# Designing a minibinder against a Paenibacillus hydrolase

The target, a putative metal-dependent hydrolase from Paenibacillus: MEQLRFPNGKFVFEGMSTVQMEQWINEVEKLPGELRAAIEGLDDEQLDVPYRTGGWTARQIVHHLADANMNMFSRFKLALTESNPTIKPFNEERWVITADTLNASPVTSLLIIDGLHARTSLLLRSMERPDFEKQFYHPEKGSQMKLSSLLAYMAWHGRHHVSHILSLRERMEW

The starting binder, 72 residues long: MSRIEKLLKNYSSEELKEFKEELESMDLEEVKEEMEEFKRAVEELKEGFNDSDFFFYFMLDDFFDDLIAEKE

Backbone model:
């Protein structure tokens, strides 16, 4: 887990090469399949086990990925269509405890993620290098972020949460 | 606790603005040293990080890269 989170502490800043950008886009594109594989065969009781003490359940992680990636997709669209737009932050700790996140079948969010990631990867592959230099403003963090960094975060974020589910399965021998 | 560690633990937009202004006044080698301290601080604190904290890390890393490029 720690290795996947921070293997060398250098996920983002070797420069935005064509090869690195393609790798991140591929990771975004593959997330729906990887997420399905990660929860394959888990029943409702298993889905509702936290990945660690004080952590989210596997069910919550699946729904969170849909919610987070929906927000990130919007941020790409805003920055591509407006000049340094201000985005609306979302409180993930509060989102992850709403009734839908706690109770819905993971299939509902897998369906969202299918459509979302198909459109997101198509959008990302259409972007040229100057497009990745476009930015949005995060009002709670008080700073801009480039779309290249948002792409890197999106790829890492998907790996990060899938790894939580995989670690749970390994620990529980499921 | 270093200033970077304090900022990561107890984020404040006012403190971030002050920190950015200090970084902008530094020479290239000083900025690189702060970037290394930033990465070390993240390694030490990451066990307590939520997604918002990691997002902030990616955002600051972006700022460091731009600033270093400007000074080179």
């Amino acid at each position: 887990m720690e290795q996947l989170r921070f293997p060398n502490g250098k996920f983002v800043f070797e420069g935005m090469s064509t090869v690195q950008m393609e790798q991140w886009i591929n990771e975004v594109e593959k997330l729906p399949g990887e997420l399905r594989a990660a929860i394959e065969g888990l029943d409702d009781e298993q889905l509702d086990v936290p990945y660690r003490t004080g952590g989210w359940t596997a069910r919550q992680i699946v729904h969170h990925l849909a919610d987070a990636n929906m927000n990130m997709f919007s941020r790409f669209k805003l920055a591509l269509t407006e000049s340094n737009p201000t985005i609306k932050p979302f409180n993930e700790e509060r989102w992850v405890i709403t009734a839908d996140t706690l109770n819905a079948s993971p299939v509902t969010s897998l369906l969202i993620i299918d459509g979302l990631h198909a459109r997101t990867s198509l959008l990302l592959r259409s972007m040229e290098r100057p497009d990745f230099e476009k930015q949005f403003y995060h009002p709670e963090k008080g700073s801009q972020m480039k779309l290249s960094s948002l792409l890197a975060y999106m790829a890492w974020h998907g790996r990060h949460h899938v790894s939580h589910i995989l670690s749970l399965r390994e620990r529980m021998e499921w | 606790m270093s200033r970077i560690e304090k900022l990561l633990k107890n984020y404040s937009s006012e403190e971030l603005k002050e920190f950015k202004e200090e970084l902008e006044s530094m020479d290239l080698e000083e900025v690189k040293e702060e970037m290394e301290e930033f990465k070390r601080a993240v390694e030490e604190l990451k066990e307590g990080f939520n997604d918002s904290d990691f997002f902030f890390y990616f955002m600051l890393d972006d700022f460091f890269d731009d600033l270093i490029a400007e000074k080179e």

The target site offers aromatic side chains (F6, F13, Y153, W156), a histidine cluster (H64, H157, H161), and a stretch of strand and loop from F136 to K146. The starting binder meets it mainly through helix 4, which carries D51, F54, F55, F58, M59 and D62.

All structures and binding effects here come from computer prediction, not laboratory measurement. Each step makes replacements in the incumbent, the best binder so far, and is judged against it.

## Step 1: Y11H+L16V

Introduced into the binder, Y11H+L16V improves predicted affinity and becomes the incumbent. H11, in a binder loop, still rests against target K141 but loses the tyrosine's backbone hydrogen bonds. In helix 2, V16 packs against K141, which leucine only grazed, and binder S13 gains a backbone hydrogen bond to target E140. Smaller side chains may let this region sit closer, though neither replacement is tested alone.

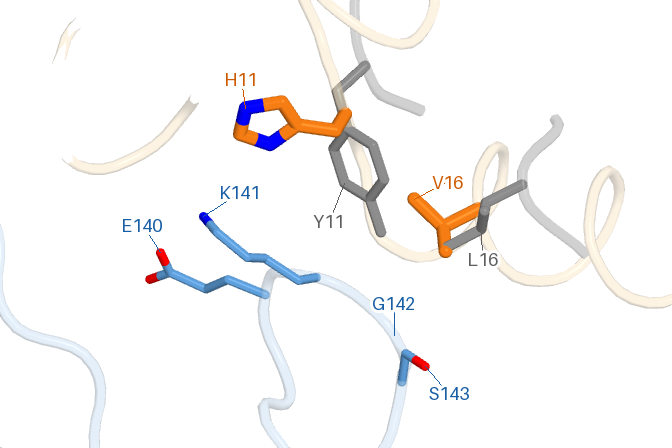
Y11H+L16V near target E140, K141, G142 and S143, with old side chains gray, new ones orange and target residues blue. Only one of the repeated predictions is pictured each time, with dashes for its possible hydrogen bonds; a bond that most other predictions lack is treated as absent in the text.

## Step 2: S13E+F55V+D62Y

With S13E+F55V+D62Y, predicted affinity falls far below the incumbent's, and no reliable pose emerges. In the incumbent, binder S13 bonds to the target's P139–E140 backbone, F55 lies against target F136, H138, M145 and Y153, and D62 bonds to target K146 and S149. Valine may underfill its space or tyrosine crowd its own; the causes cannot be separated.

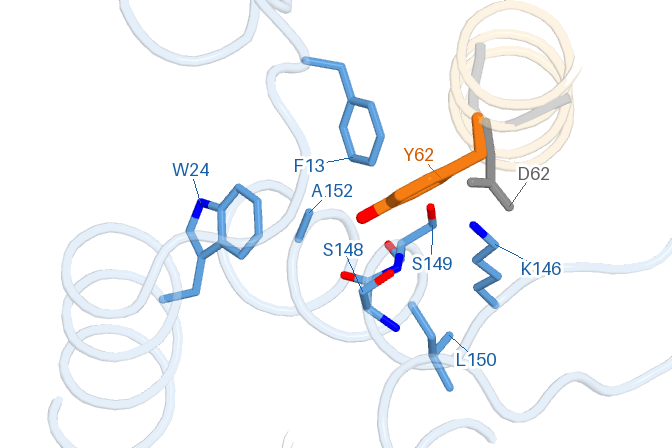
D62Y laid onto the earlier pose, near target K146, S149 and A152.

## Step 3: F56L+F58N

Against the incumbent, F56L+F58N is predicted to bind far more weakly, with no dependable placement. In helix 4, F56 had leaned on target K141, and F58 on target A152, Y153 and W156. A small polar asparagine seems ill suited to that hydrophobic surface, but F56L may share the blame.

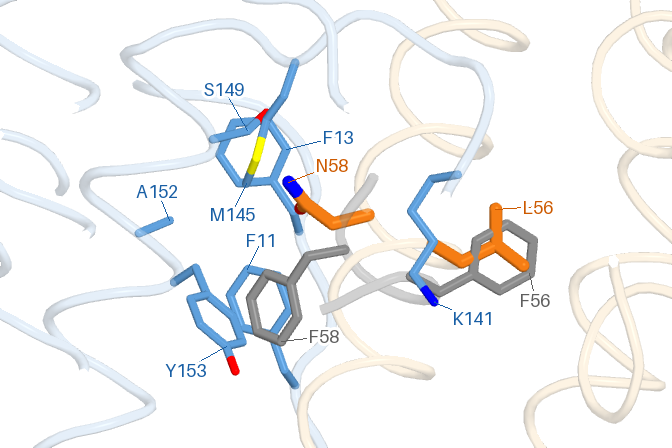
F56L+F58N near target K141, A152 and Y153.

## Step 4: K39M+E43W+M59S

In the modelled complex, K39M+E43W+M59S sharply reduces affinity and leaves the pose uncertain. Binder K39 and E43, in helix 3, had no persistent target contacts, whereas M59 spanned target H138, K141, S143 and M145. Serine's short reach is a plausible cause, although the new tryptophan could also interfere.

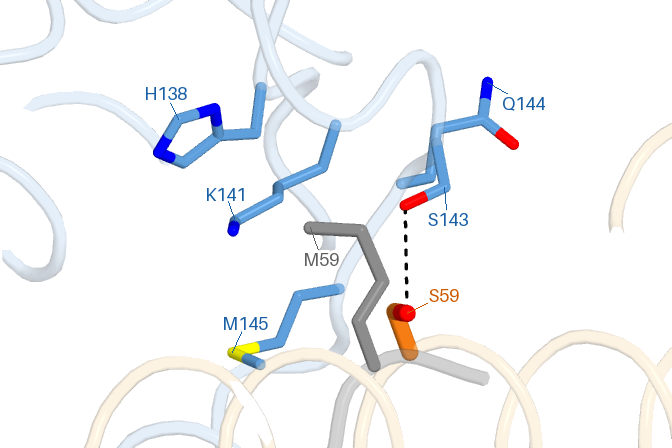
M59S near target H138, K141, S143 and M145.

## Step 5: S13A

S13A is expected to leave the binder about as potent as the incumbent, and is not kept. This helix 2 position loses its hydrogen bond to the backbone of target P139 but retains the backbone-to-backbone bond with E140. The serine hydroxyl appears dispensable.

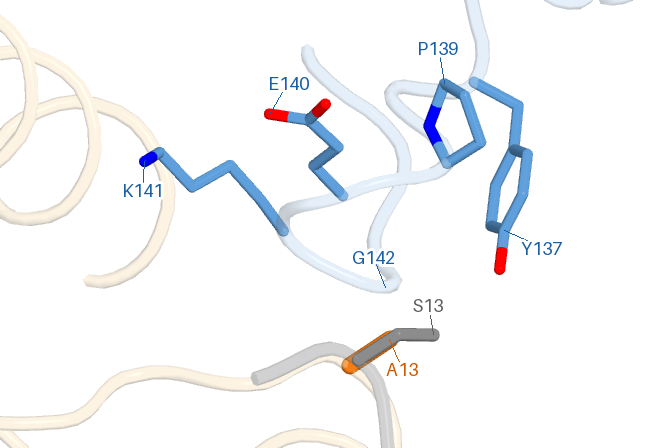
S13A beside target P139 and E140.

## Step 6: D62Q

With D62Q, the modelled complex seems more tightly bound, giving a new incumbent. In helix 4, glutamine keeps aspartate's packing against target K146 and S149 and its hydrogen bond to S149, while the bond to the K146 backbone disappears and the pose shifts. A longer, neutral side chain may fit this edge more comfortably, but the contacts alone do not explain the gain.

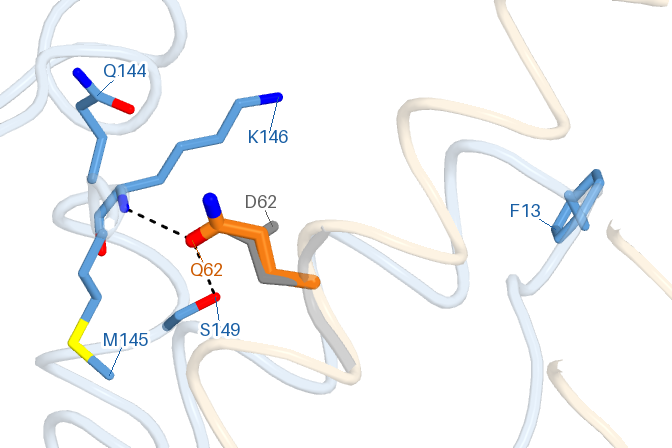
D62Q near target M145, K146 and S149.

## Step 7: F54Q+D66A+A69P

Introducing F54Q+D66A+A69P severely compromises predicted affinity, and the model finds no trustworthy pose. Binder F54 had contacted target L4 and W156, D66 formed a salt bridge with target K146, and A69 just brushed target K10. Losing a ring, losing a charge and putting proline into helix 4 could each be costly.

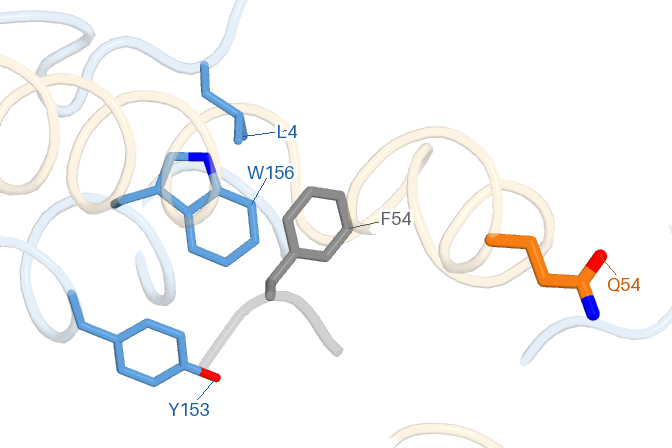
F54Q laid onto the earlier pose, near target L4, Y153 and W156.

## Step 8: E47L+F54M

For E47L+F54M, computed affinity decreases relative to the incumbent. Binder position 47, in helix 3, makes no lasting contact either way. M54 retains target W156 but loses L4; the pose moves, and helix 2 loses contacts with target E140, K141 and G142. Flexible methionine may seat the binder less well than a flat ring, though E47L could contribute.

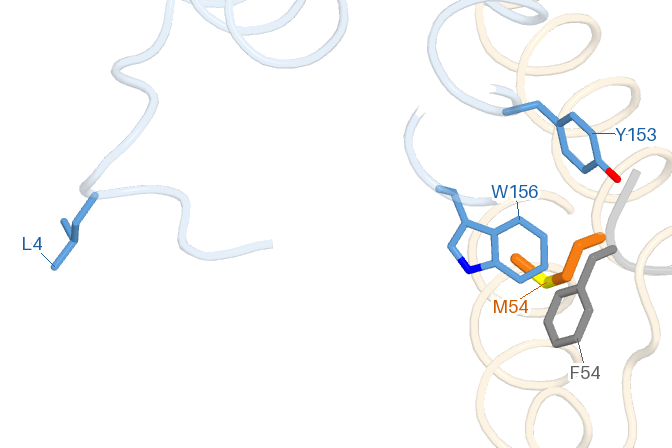
F54M near target L4, Y153 and W156.

## Step 9: E47D+F55L+Y57A

The E47D+F55L+Y57A variant is predicted to bind tighter and replaces the incumbent. Binder L55 keeps target M145 and Y153 while releasing F136 and H138. A57 touches target F13, where tyrosine had touched L4. D47 makes a backbone hydrogen bond with target R5, despite approaching the like-charged E2.

The pose shifts, bringing binder F38, V42 and E43 against target F13, F11 and K10, respectively. Removing bulk may let helix 3 settle onto this loop, but no single replacement can be credited.

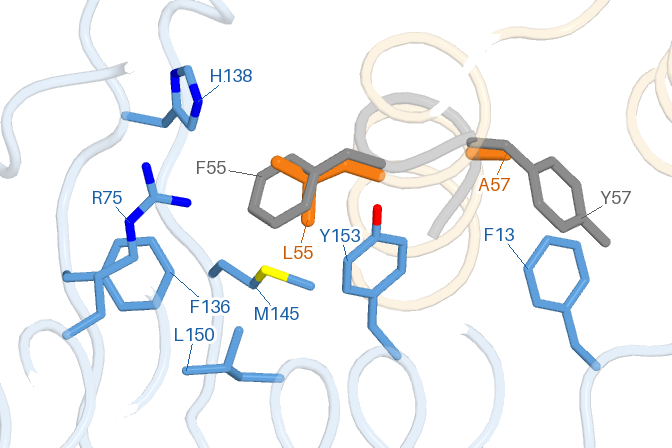
F55L+Y57A near target F13, F136, H138, M145 and Y153.

## Step 10: N50T+D61N

N50T+D61N is roughly neutral for predicted affinity, so the incumbent stays. Binder loop position 50 skims target E93 before and after, and threonine also grazes E92. In helix 4, N61 lies against target F13 as aspartate did, a contact that seems not to need a charge.

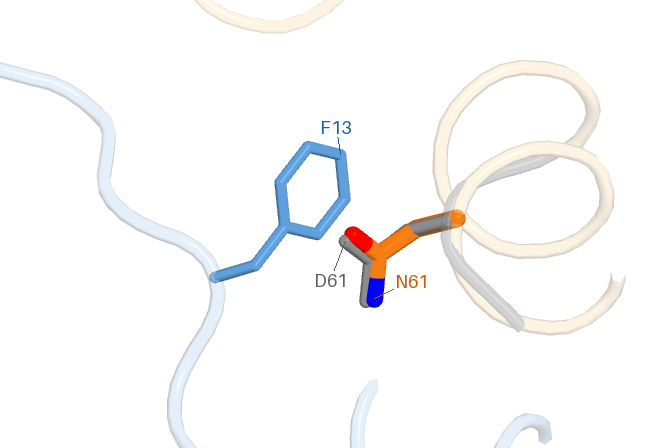
D61N beside target F13.

## Step 11: K17Q+D61N

K17Q+D61N is expected to be about as potent at binding as the incumbent, and is set aside. In helix 2, Q17 makes only slight contact with target G142, against which lysine had packed. N61 again meets target F13. The lysine contact appears to contribute little.

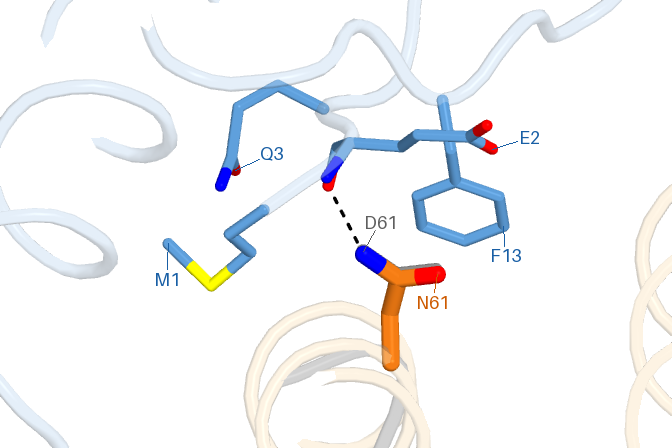
D61N with target F13 and M1, E2 and Q3.

## Step 12: M59N

With M59N, the modelled complex seems much more loosely bound. Asparagine forms hydrogen bonds to target S143 and the Q144 backbone, but of methionine's packing partners only M145 remains. Helix 2 also loses contacts with target E140, K141 and S143. This lone replacement suggests that new hydrogen bonds cannot substitute for a long nonpolar side chain here, consistent with the variant containing M59S.

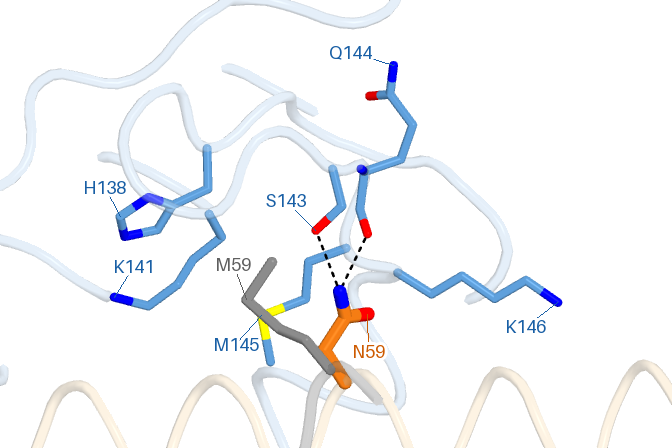
M59N near target H138, K141, S143, Q144 and M145.

## Step 13: H11F+D51W+S52R

Introduced together, H11F+D51W+S52R greatly lowers predicted affinity and yields no credible pose. Binder D51 had hydrogen bonded to target H64, H157 and H161, while H11 packed against target K141 and S52 bonded to it. Tryptophan cannot reproduce the carboxylate's network, and arginine may repel K141. Either could explain the loss, and H11F is not cleared.

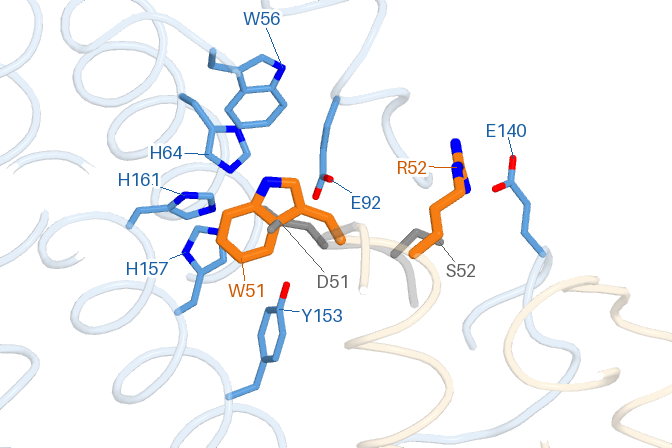
D51W+S52R laid onto the earlier pose, near target H64, E92, H157 and H161.

## Step 14: D61N+A69K

For D61N+A69K, computed affinity about matches the incumbent's, and neither replacement is retained. Binder N61 now only grazes target F13. Position 69, late in helix 4, has no persistent target contact as alanine or lysine, which may explain its tolerance of the added charge.

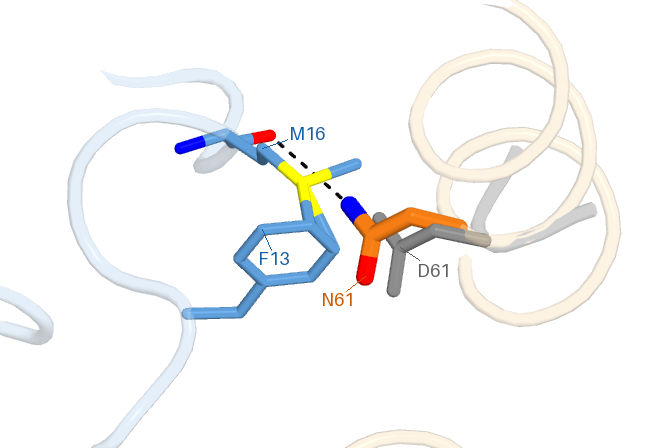
D61N near target F13 and M16.

## Step 15: L55E+Q62S

The L55E+Q62S variant is predicted to bind more weakly than the incumbent. Binder E55 still touches target M145 and Y153 and adds salt bridges to R75 and K141. S62 keeps the hydrogen bond to target S149 but gives up glutamine's contacts with M145 and K146. The salt bridges apparently fail to offset the cost of a charge in nonpolar surroundings, the shorter reach at 62, or both.

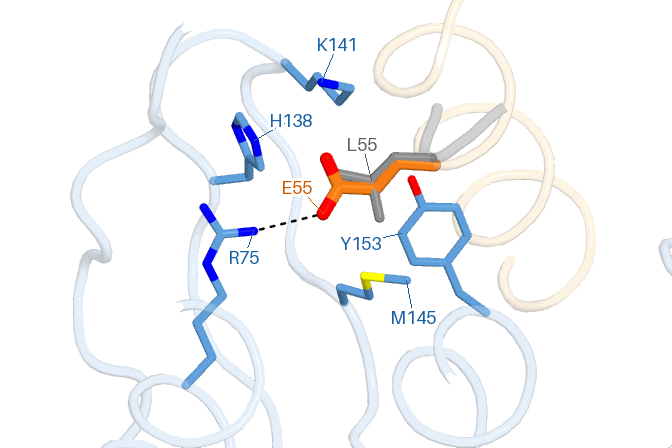
L55E near target R75, K141, M145 and Y153.

## Step 16: K46E+D47E+L55F

K46E+D47E+L55F is approximately affinity-neutral in the model, leaving the incumbent in place. In helix 3, E46 loses lysine's salt bridge to target E2 and its contacts with F6 and G9, while E47 disengages. Binder F55 regains target F136 and H138 and also touches K141. Gains and losses may cancel, so leucine is not shown to be superior at 55.

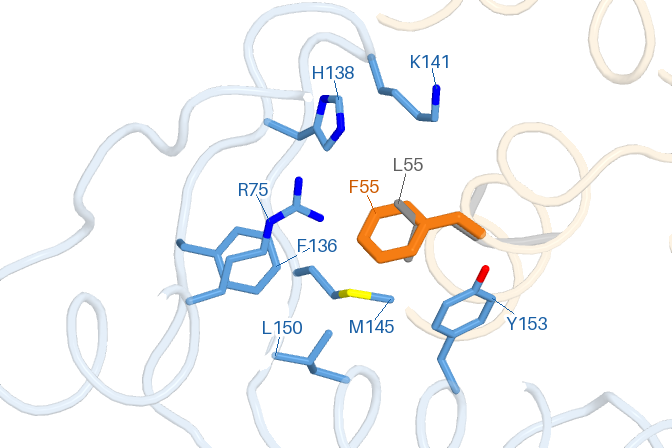
L55F near target F136, H138, K141, M145 and Y153.

## Step 17: N50T

N50T is expected to leave binding about as strong as the incumbent's, and is not adopted. Threonine, like asparagine, only brushes target E93, suggesting that this binder loop position is peripheral. Binder M59 loses contact with target H138 without evident cost.

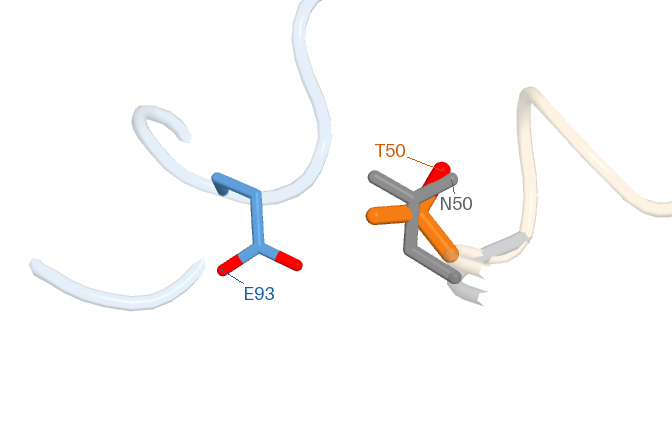
N50T beside target E93.

## The resulting design

The best design is the step 9 incumbent, carrying Y11H+L16V+E47D+F55L+Y57A+D62Q. It is predicted to bind far better than the starting binder, with a confidently modelled interface.

Its sequence: MSRIEKLLKNHSSEEVKEFKEELESMDLEEVKEEMEEFKRAVEELKDGFNDSDFLFAFMLDQFFDDLIAEKE

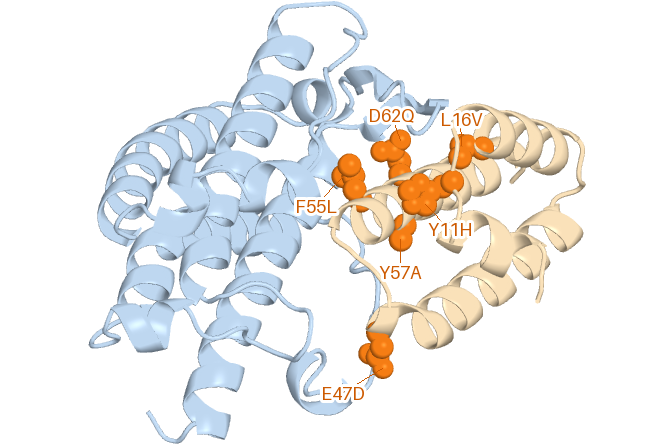
The final complex, with the target pale blue, the binder pale orange and side chains that differ from the start as orange spheres.

## What this target wants

The predictions favor a hydrophobic face on binder helix 4. Aromatic F54 and F58 cover the target surface around W156 and F11, leucine or phenylalanine at 55 meets M145 and Y153, and methionine at 59 reaches from H138 to M145. The evidence is most direct for M59, since the others change only in combinations.

Around that face, the models favor a small acid at binder 51 for the target histidines, S52 beside K141, and glutamine at 62 for K146 and S149. Binder D66 keeps a salt bridge with target K146. Compact H11, V16 and A57 accompany predicted gains, with helix 2 against the target's E140–S143 stretch and helix 3 against its F6–F13 loop. Binder positions 13, 17, 50, 61 and 69 tolerate modest replacements.

The predictions discourage short polar side chains at 59 and, less conclusively, polar residues at 54, 55 or 58, bulk at 51, 52 or 62, and proline in helix 4. Here, added hydrogen bonds or salt bridges do not make up for lost packing in the modelled complexes.